Mutating a minibinder against a Pseudomonas Calx-beta protein

The target was a Calx-beta domain-containing protein from Pseudomonas, possibly just one domain of it: MTVEIALMSILKNSIKQSVAAGSCIGTIGSGVPFNAGLVELSEGTFPLPHGEAHVMFARQRAPSPDYSTKEIKLSFSKGLAAGRYNLTRGASEARITYLDNTNPDNPVIYTQNAGTAQLEYENGVFSGEVSVLVENNDDDQPRTLNILITFSASRNTVRSNRRRAALVAA

The starting design was a 68-residue minibinder: SEEEKEEEERSPLGQAILARAFYLRDEKGYGYKRAREDIGRYFNAKSPRLKQLIIRIAIIVWFDFPPQ

The site combined target strand residues, including F57, K73, R95, T97, L99 and I109, with loops around F46, P104 to P107, and D138. The binder met it mainly through its third and fourth helices and its tail. Nothing was tested in a lab: the structures and the verdict on each mutation were computed.

Against the target, the F65L mutant was predicted to perform on par with the running best, still the starting design. In the binder's tail, F65 had rested on target V168. Leucine only grazed target F46 and K73, and the binder docked differently. The mutation was not kept.

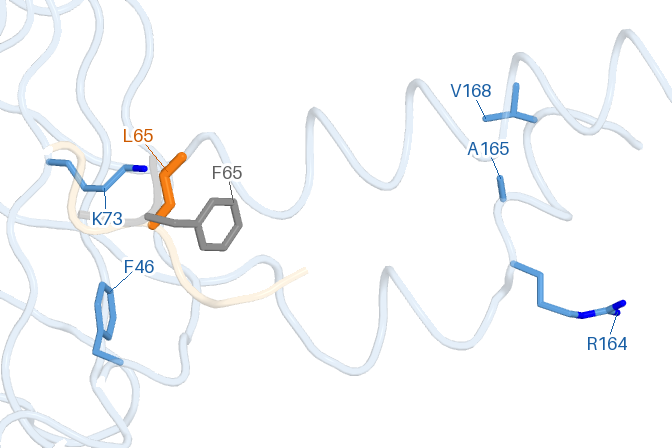
F65L near target F46, K73 and V168, with the old side chain gray, the new one orange and the target blue. Dashes in these pictures mark polar contacts in a single prediction; the discussion ignores those that don't recur across predictions.

The Q52E/R56L/I60V change, all in helix 4, seemed to hurt predicted binding. Glutamate lost the hydrogen bond from Q52 to target D105, and may have been repelled by that acid. L56 and V60 merely brushed the target in a different binding arrangement, and no single mutation could be blamed.

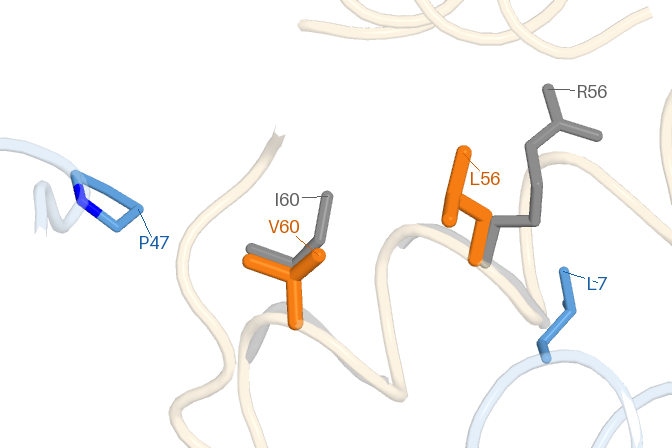
I60V and R56L near target L7 and P47, with the old binder overlaid on the new pose.

The computed effect of E3D on binding was essentially null. Neither acid held a lasting target contact from this spot in helix 1, so shortening the side chain probably had little to disturb.

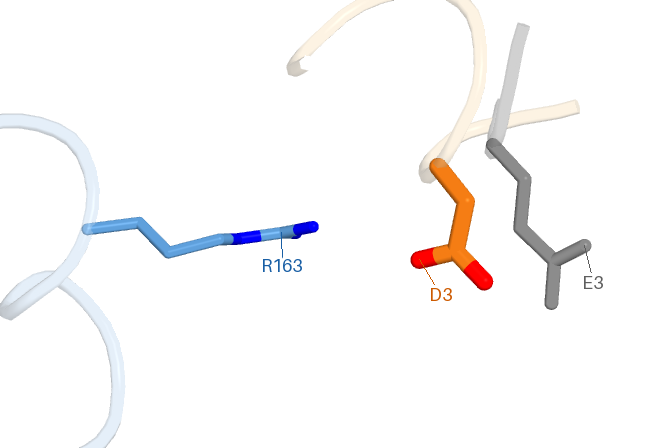
E3D beside target R163.

The F65T mutant was predicted to do worse than the running best. Small, polar threonine only skimmed target F46 and V168, apparently a poor substitute for a broad hydrophobic ring.

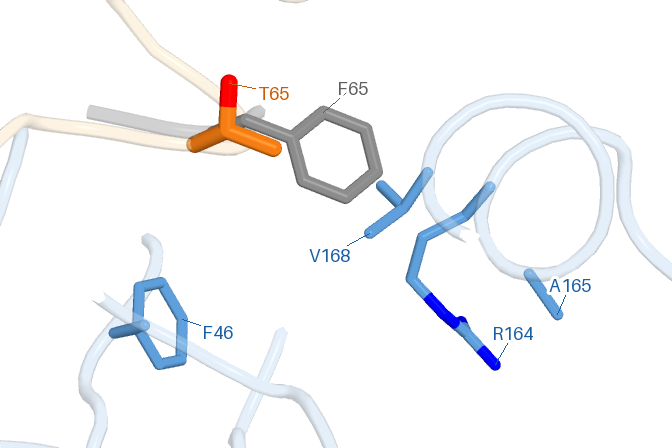
F65T among target F46, R164, A165 and V168.

F65G also seemed to hurt in the prediction. With the side chain gone, the packing against target V168 disappeared and the binder moved. Glycine may also have made the tail floppier.

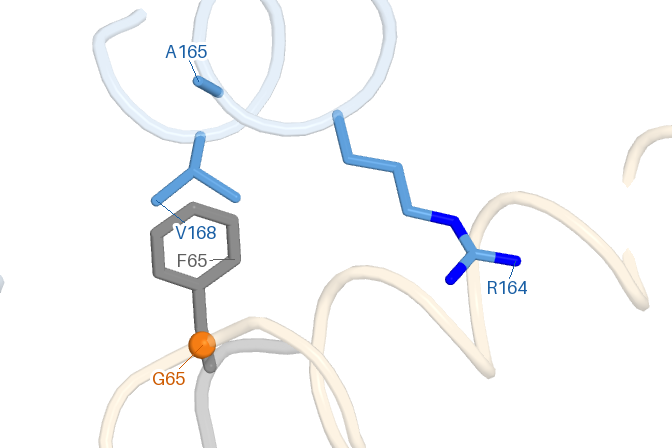
F65G near target R164, A165 and V168.

The predicted effect of I59Q was favorable, and it became the running best. In helix 4, isoleucine had sat against target L99 and P107, which glutamine touched only lightly. Looser contact with two nonpolar residues did not explain the gain.

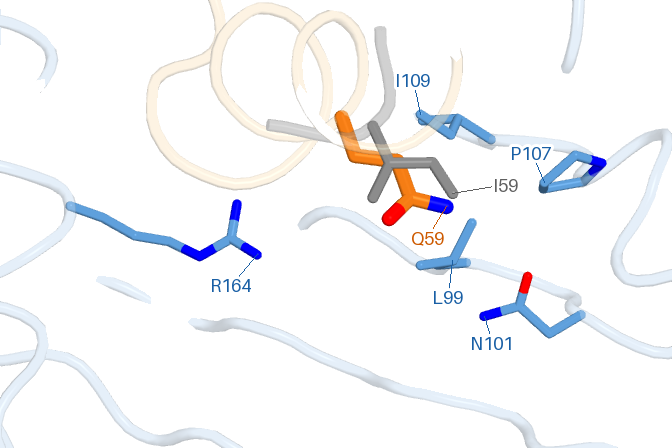
I59Q near target L99, P107 and I109.

R10Y/R36V/F63I was predicted to perform far worse than the running best, and could not be placed reliably on the target. Binder R10 had only brushed target L167, but R36 had hydrogen bonded to target N106. Binder F63 had nestled among target F57, E71, I72, K73, T97, Y98 and L99, a space isoleucine might fill poorly. Any of the three mutations could have contributed.

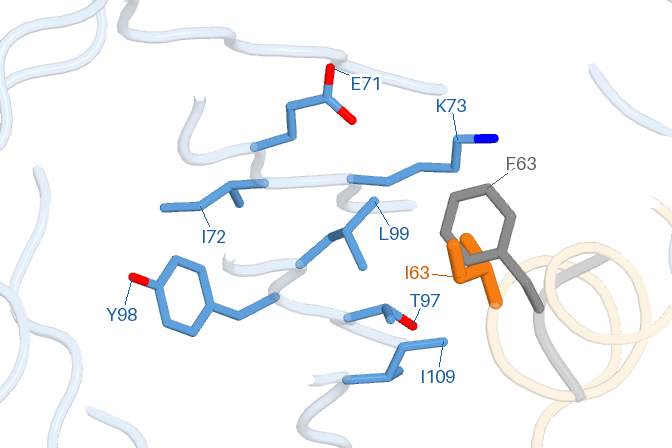
F63I among target E71, K73, T97, Y98 and L99.

F65I seemed to hurt modelled binding badly. In the running best, F65 lay against target F46, R164 and V168, while isoleucine kept no stable contact. Leucine had been tolerated earlier, so shape probably mattered along with greasiness: isoleucine, like threonine, branches right next to the backbone.

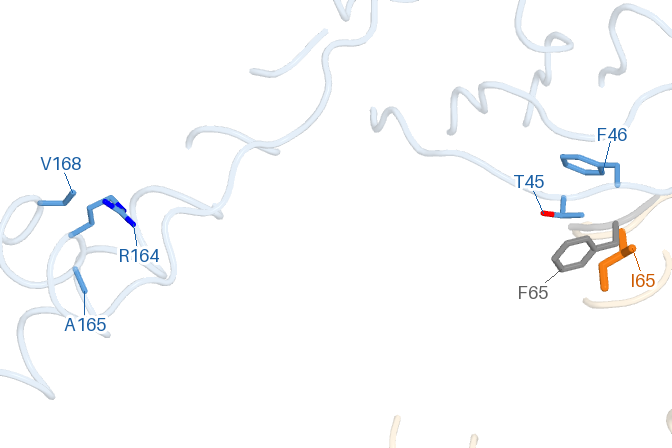
F65I near target F46, R164 and V168.

The computed effect of I60L was strongly unfavorable. From helix 4, I60 had leaned on target R164 and L167, and the mutant had no trustworthy docking. The two side chains are the same size, which suggested sensitivity to shape, either at the interface or within the binder.

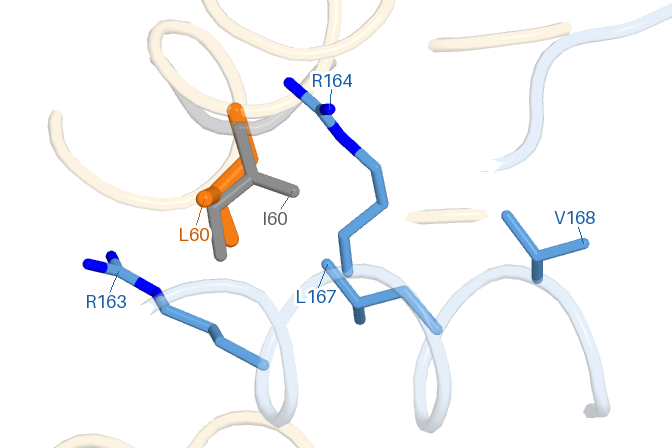
I60L near target R163, R164, L167 and V168.

The Q15S mutant was predicted to outperform the running best and replaced it. In helix 2, glutamine had grazed target L167 and A170. Serine held no contact and the binder settled a little differently, so no new bond at this position accounted for the improvement.

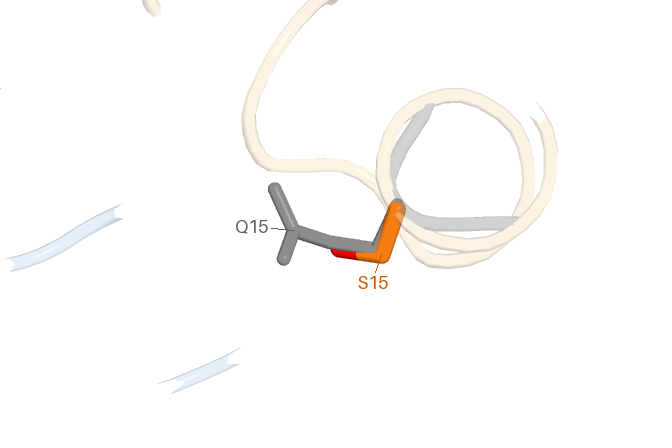
Q15S with the old binder overlaid on the new pose and no target residue close enough to draw.

The R36F/F63K/F65I change seemed to do heavy damage in the prediction, and the binder sat differently. F36 lost the hydrogen bond to target N106, K63 left the phenylalanine's pocket for target I109, and I65 only grazed the surface. A charged lysine probably suited that pocket poorly, though F65I had already been costly alone.

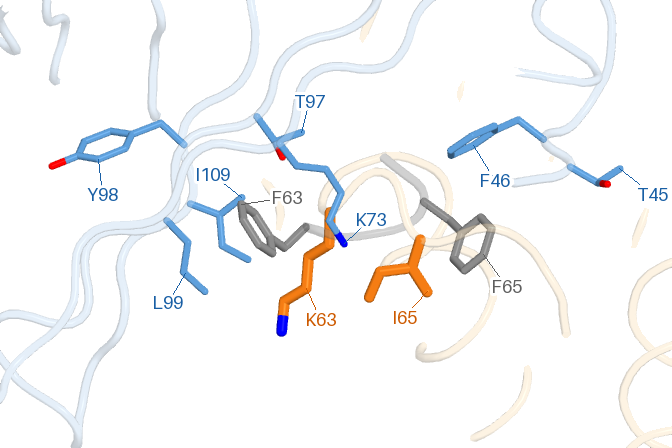
F63K and F65I near target F46, K73, T97, L99 and I109.

The predicted effect of R36T was severely unfavorable, leaving no dependable placement. This mutant isolated the helix 3 arginine that bonded to target N106. Threonine can hydrogen bond too, but was probably too short to reach the loop.

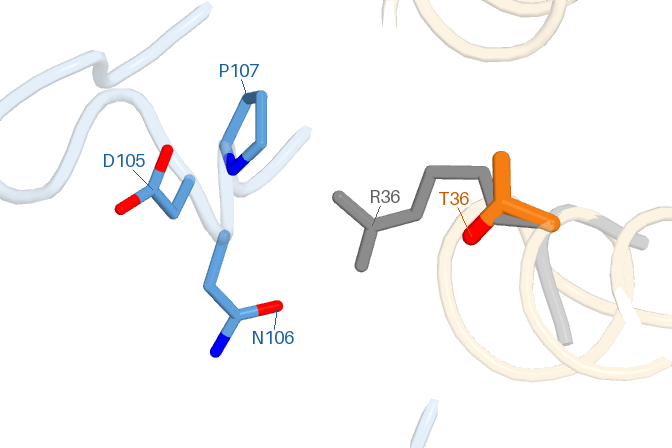
R36T beside target D105, N106 and P107.

The R10Y mutant was predicted to fall far below the running best, also without a credible docking. In helix 1, R10 had no persistent target partner, so lost contacts did not explain this. It did show that the earlier R10Y/R36V/F63I result could not be pinned on F63I.

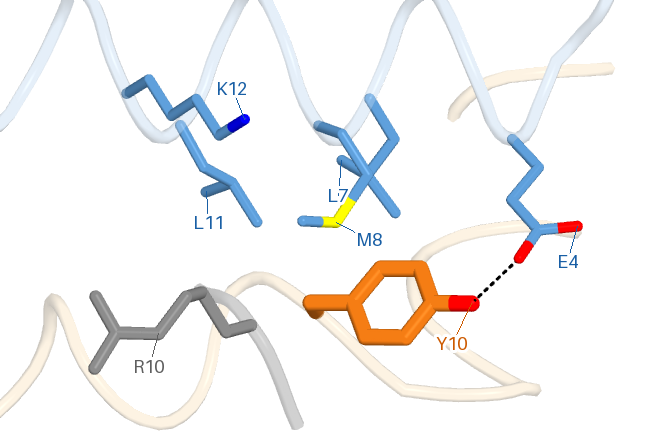
R10Y near target E4, L7, M8, L11 and K12.

A19H/Q52R/P67Q seemed to hurt predicted binding. The binder shifted, and H19 in helix 2 met target V3, while binder E6 and F22 also found partners near the target's N-terminus. However, R52 lost the hydrogen bond to target D105, and Q67 lost the backbone hydrogen bond that proline had made to target R95. The new contacts apparently did not compensate.

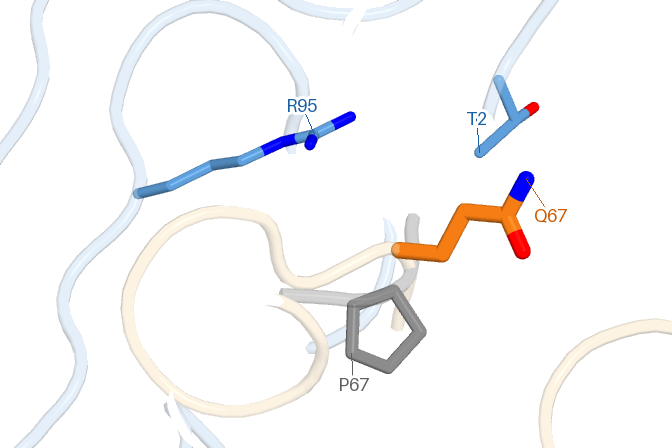
P67Q near target T2 and R95.

The computed effect of E9W/Y32M/P67W was strongly unfavorable. W9 found no partner, and M32 kept the tyrosine's contacts with target P107 and I109. W67 traded the bond to target R95 for packing against target F46 and P47. The binder moved, and its F63 and P66 lost their backbone hydrogen bond and packing, respectively, with target T97. A displaced tail was one plausible cause.

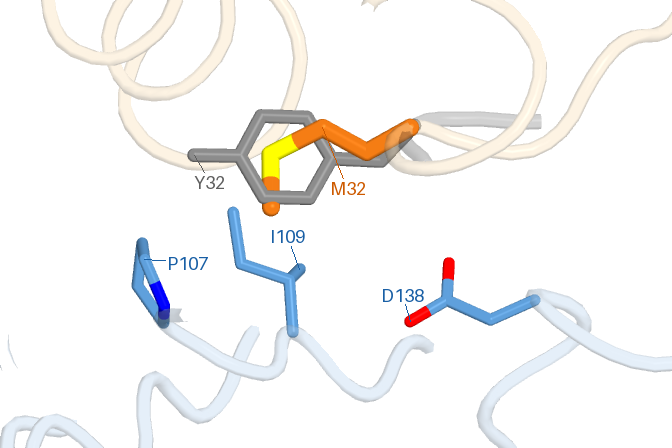
Y32M near target P107, I109 and D138.

The K33L mutant was predicted to perform far worse than the running best. In helix 3, lysine had lain against target D138. Leucine touched both D138 and target N106, and the binder's backbone gained hydrogen bonds around D138. But the binder slid, separating its Q52 from target D105 and its I55 from target D105 and P107. Helix 3 seemed to have gained at the expense of helix 4, and a positive charge probably suited the acidic loop better.

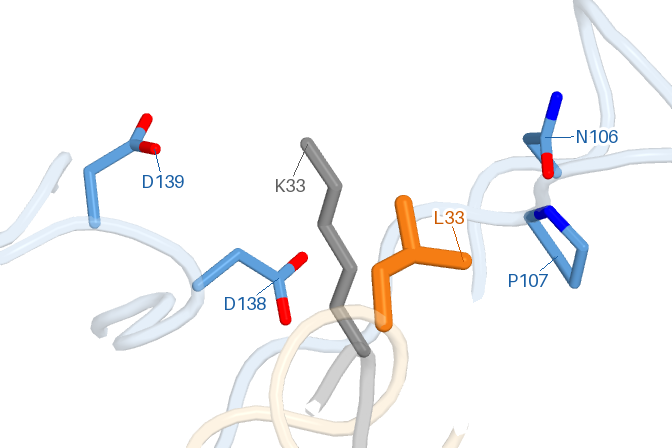
K33L among target N106, P107, D138 and D139.

The Y32F/P48R/Q59I change seemed to help predicted binding and became the running best. F32 still covered target P107 and I109 without the hydroxyl. R48, replacing a helix 4 proline with no regular partner, formed a salt bridge to target D105. The restored I59 touched target L99 and P107, where glutamine had been reaching only L99. Binder K33 also paired with target D139, Q68 bonded to target R95, and P66 moved from target T97 to F46, while F63 lost its bond to T97. The new salt bridge was an appealing explanation, but no mutation was tested separately.

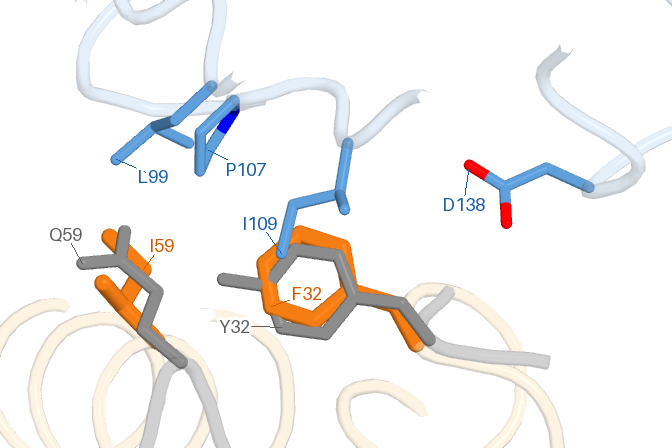
Y32F and Q59I near target L99, P107, I109 and D138.

The predicted effect of E3W/R36G/Q52Y was heavily unfavorable. W3 stayed out of contact. G36 gave up hydrogen bonds to target N106 and the P107 backbone, while Y52 abandoned target D105 and the P104 backbone for target E71 in a different docking. Releasing two holds on the same loop probably let the binder wander.

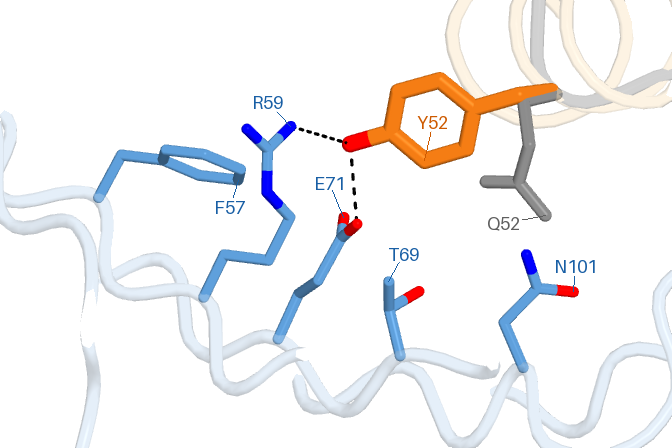
Q52Y near target F57, R59 and E71, with the old binder overlaid on the new pose.

The best design overall carried Q15S/Y32F/P48R, with position 59 back at isoleucine. It was predicted to bind far better than the start, with a confidently modelled interface: SEEEKEEEERSPLGSAILARAFYLRDEKGYGFKRAREDIGRYFNAKSRRLKQLIIRIAIIVWFDFPPQ

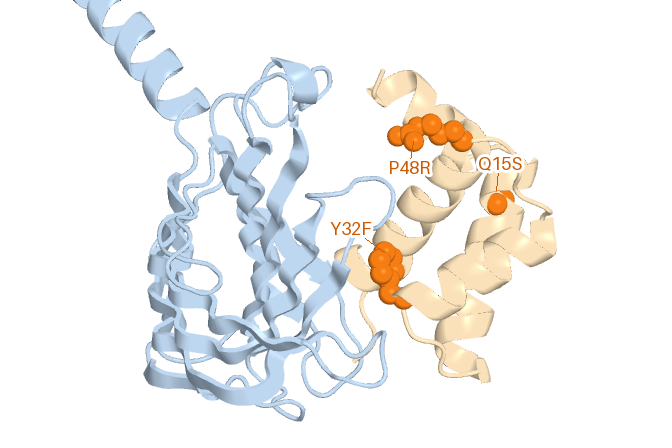
The final complex, with the target pale blue, the binder pale orange and side chains that differ from the start as orange spheres.

For this target, the predictions favored a binder that surrounded the P104 to P107 loop. Long polar side chains supplied the bonds: R36 to target N106 and P107, Q52 to target P104 and D105, and R48 to target D105. Of these, only R36 was tested alone. Hydrophobic F32, I55 and I59 covered target P107 and its neighbors, although glutamine also served at 59. Positively charged K33 suited the target's acidic D138 and D139.

On the strands, the favored design set aromatic F63 among target F57, K73, T97 and L99, paired D64 with target K73, and held target R95 through the backbone of P67 and Q68. The case for F63 rested on its contacts, since it was never mutated alone. The predictions also favored keeping R10 and I60, a small serine at 15, and phenylalanine or leucine at 65. They argued against shortening R36, making position 33 greasy, putting glycine or a beta-branched residue at 65, and gaining new contacts at the cost of the grip on target D105.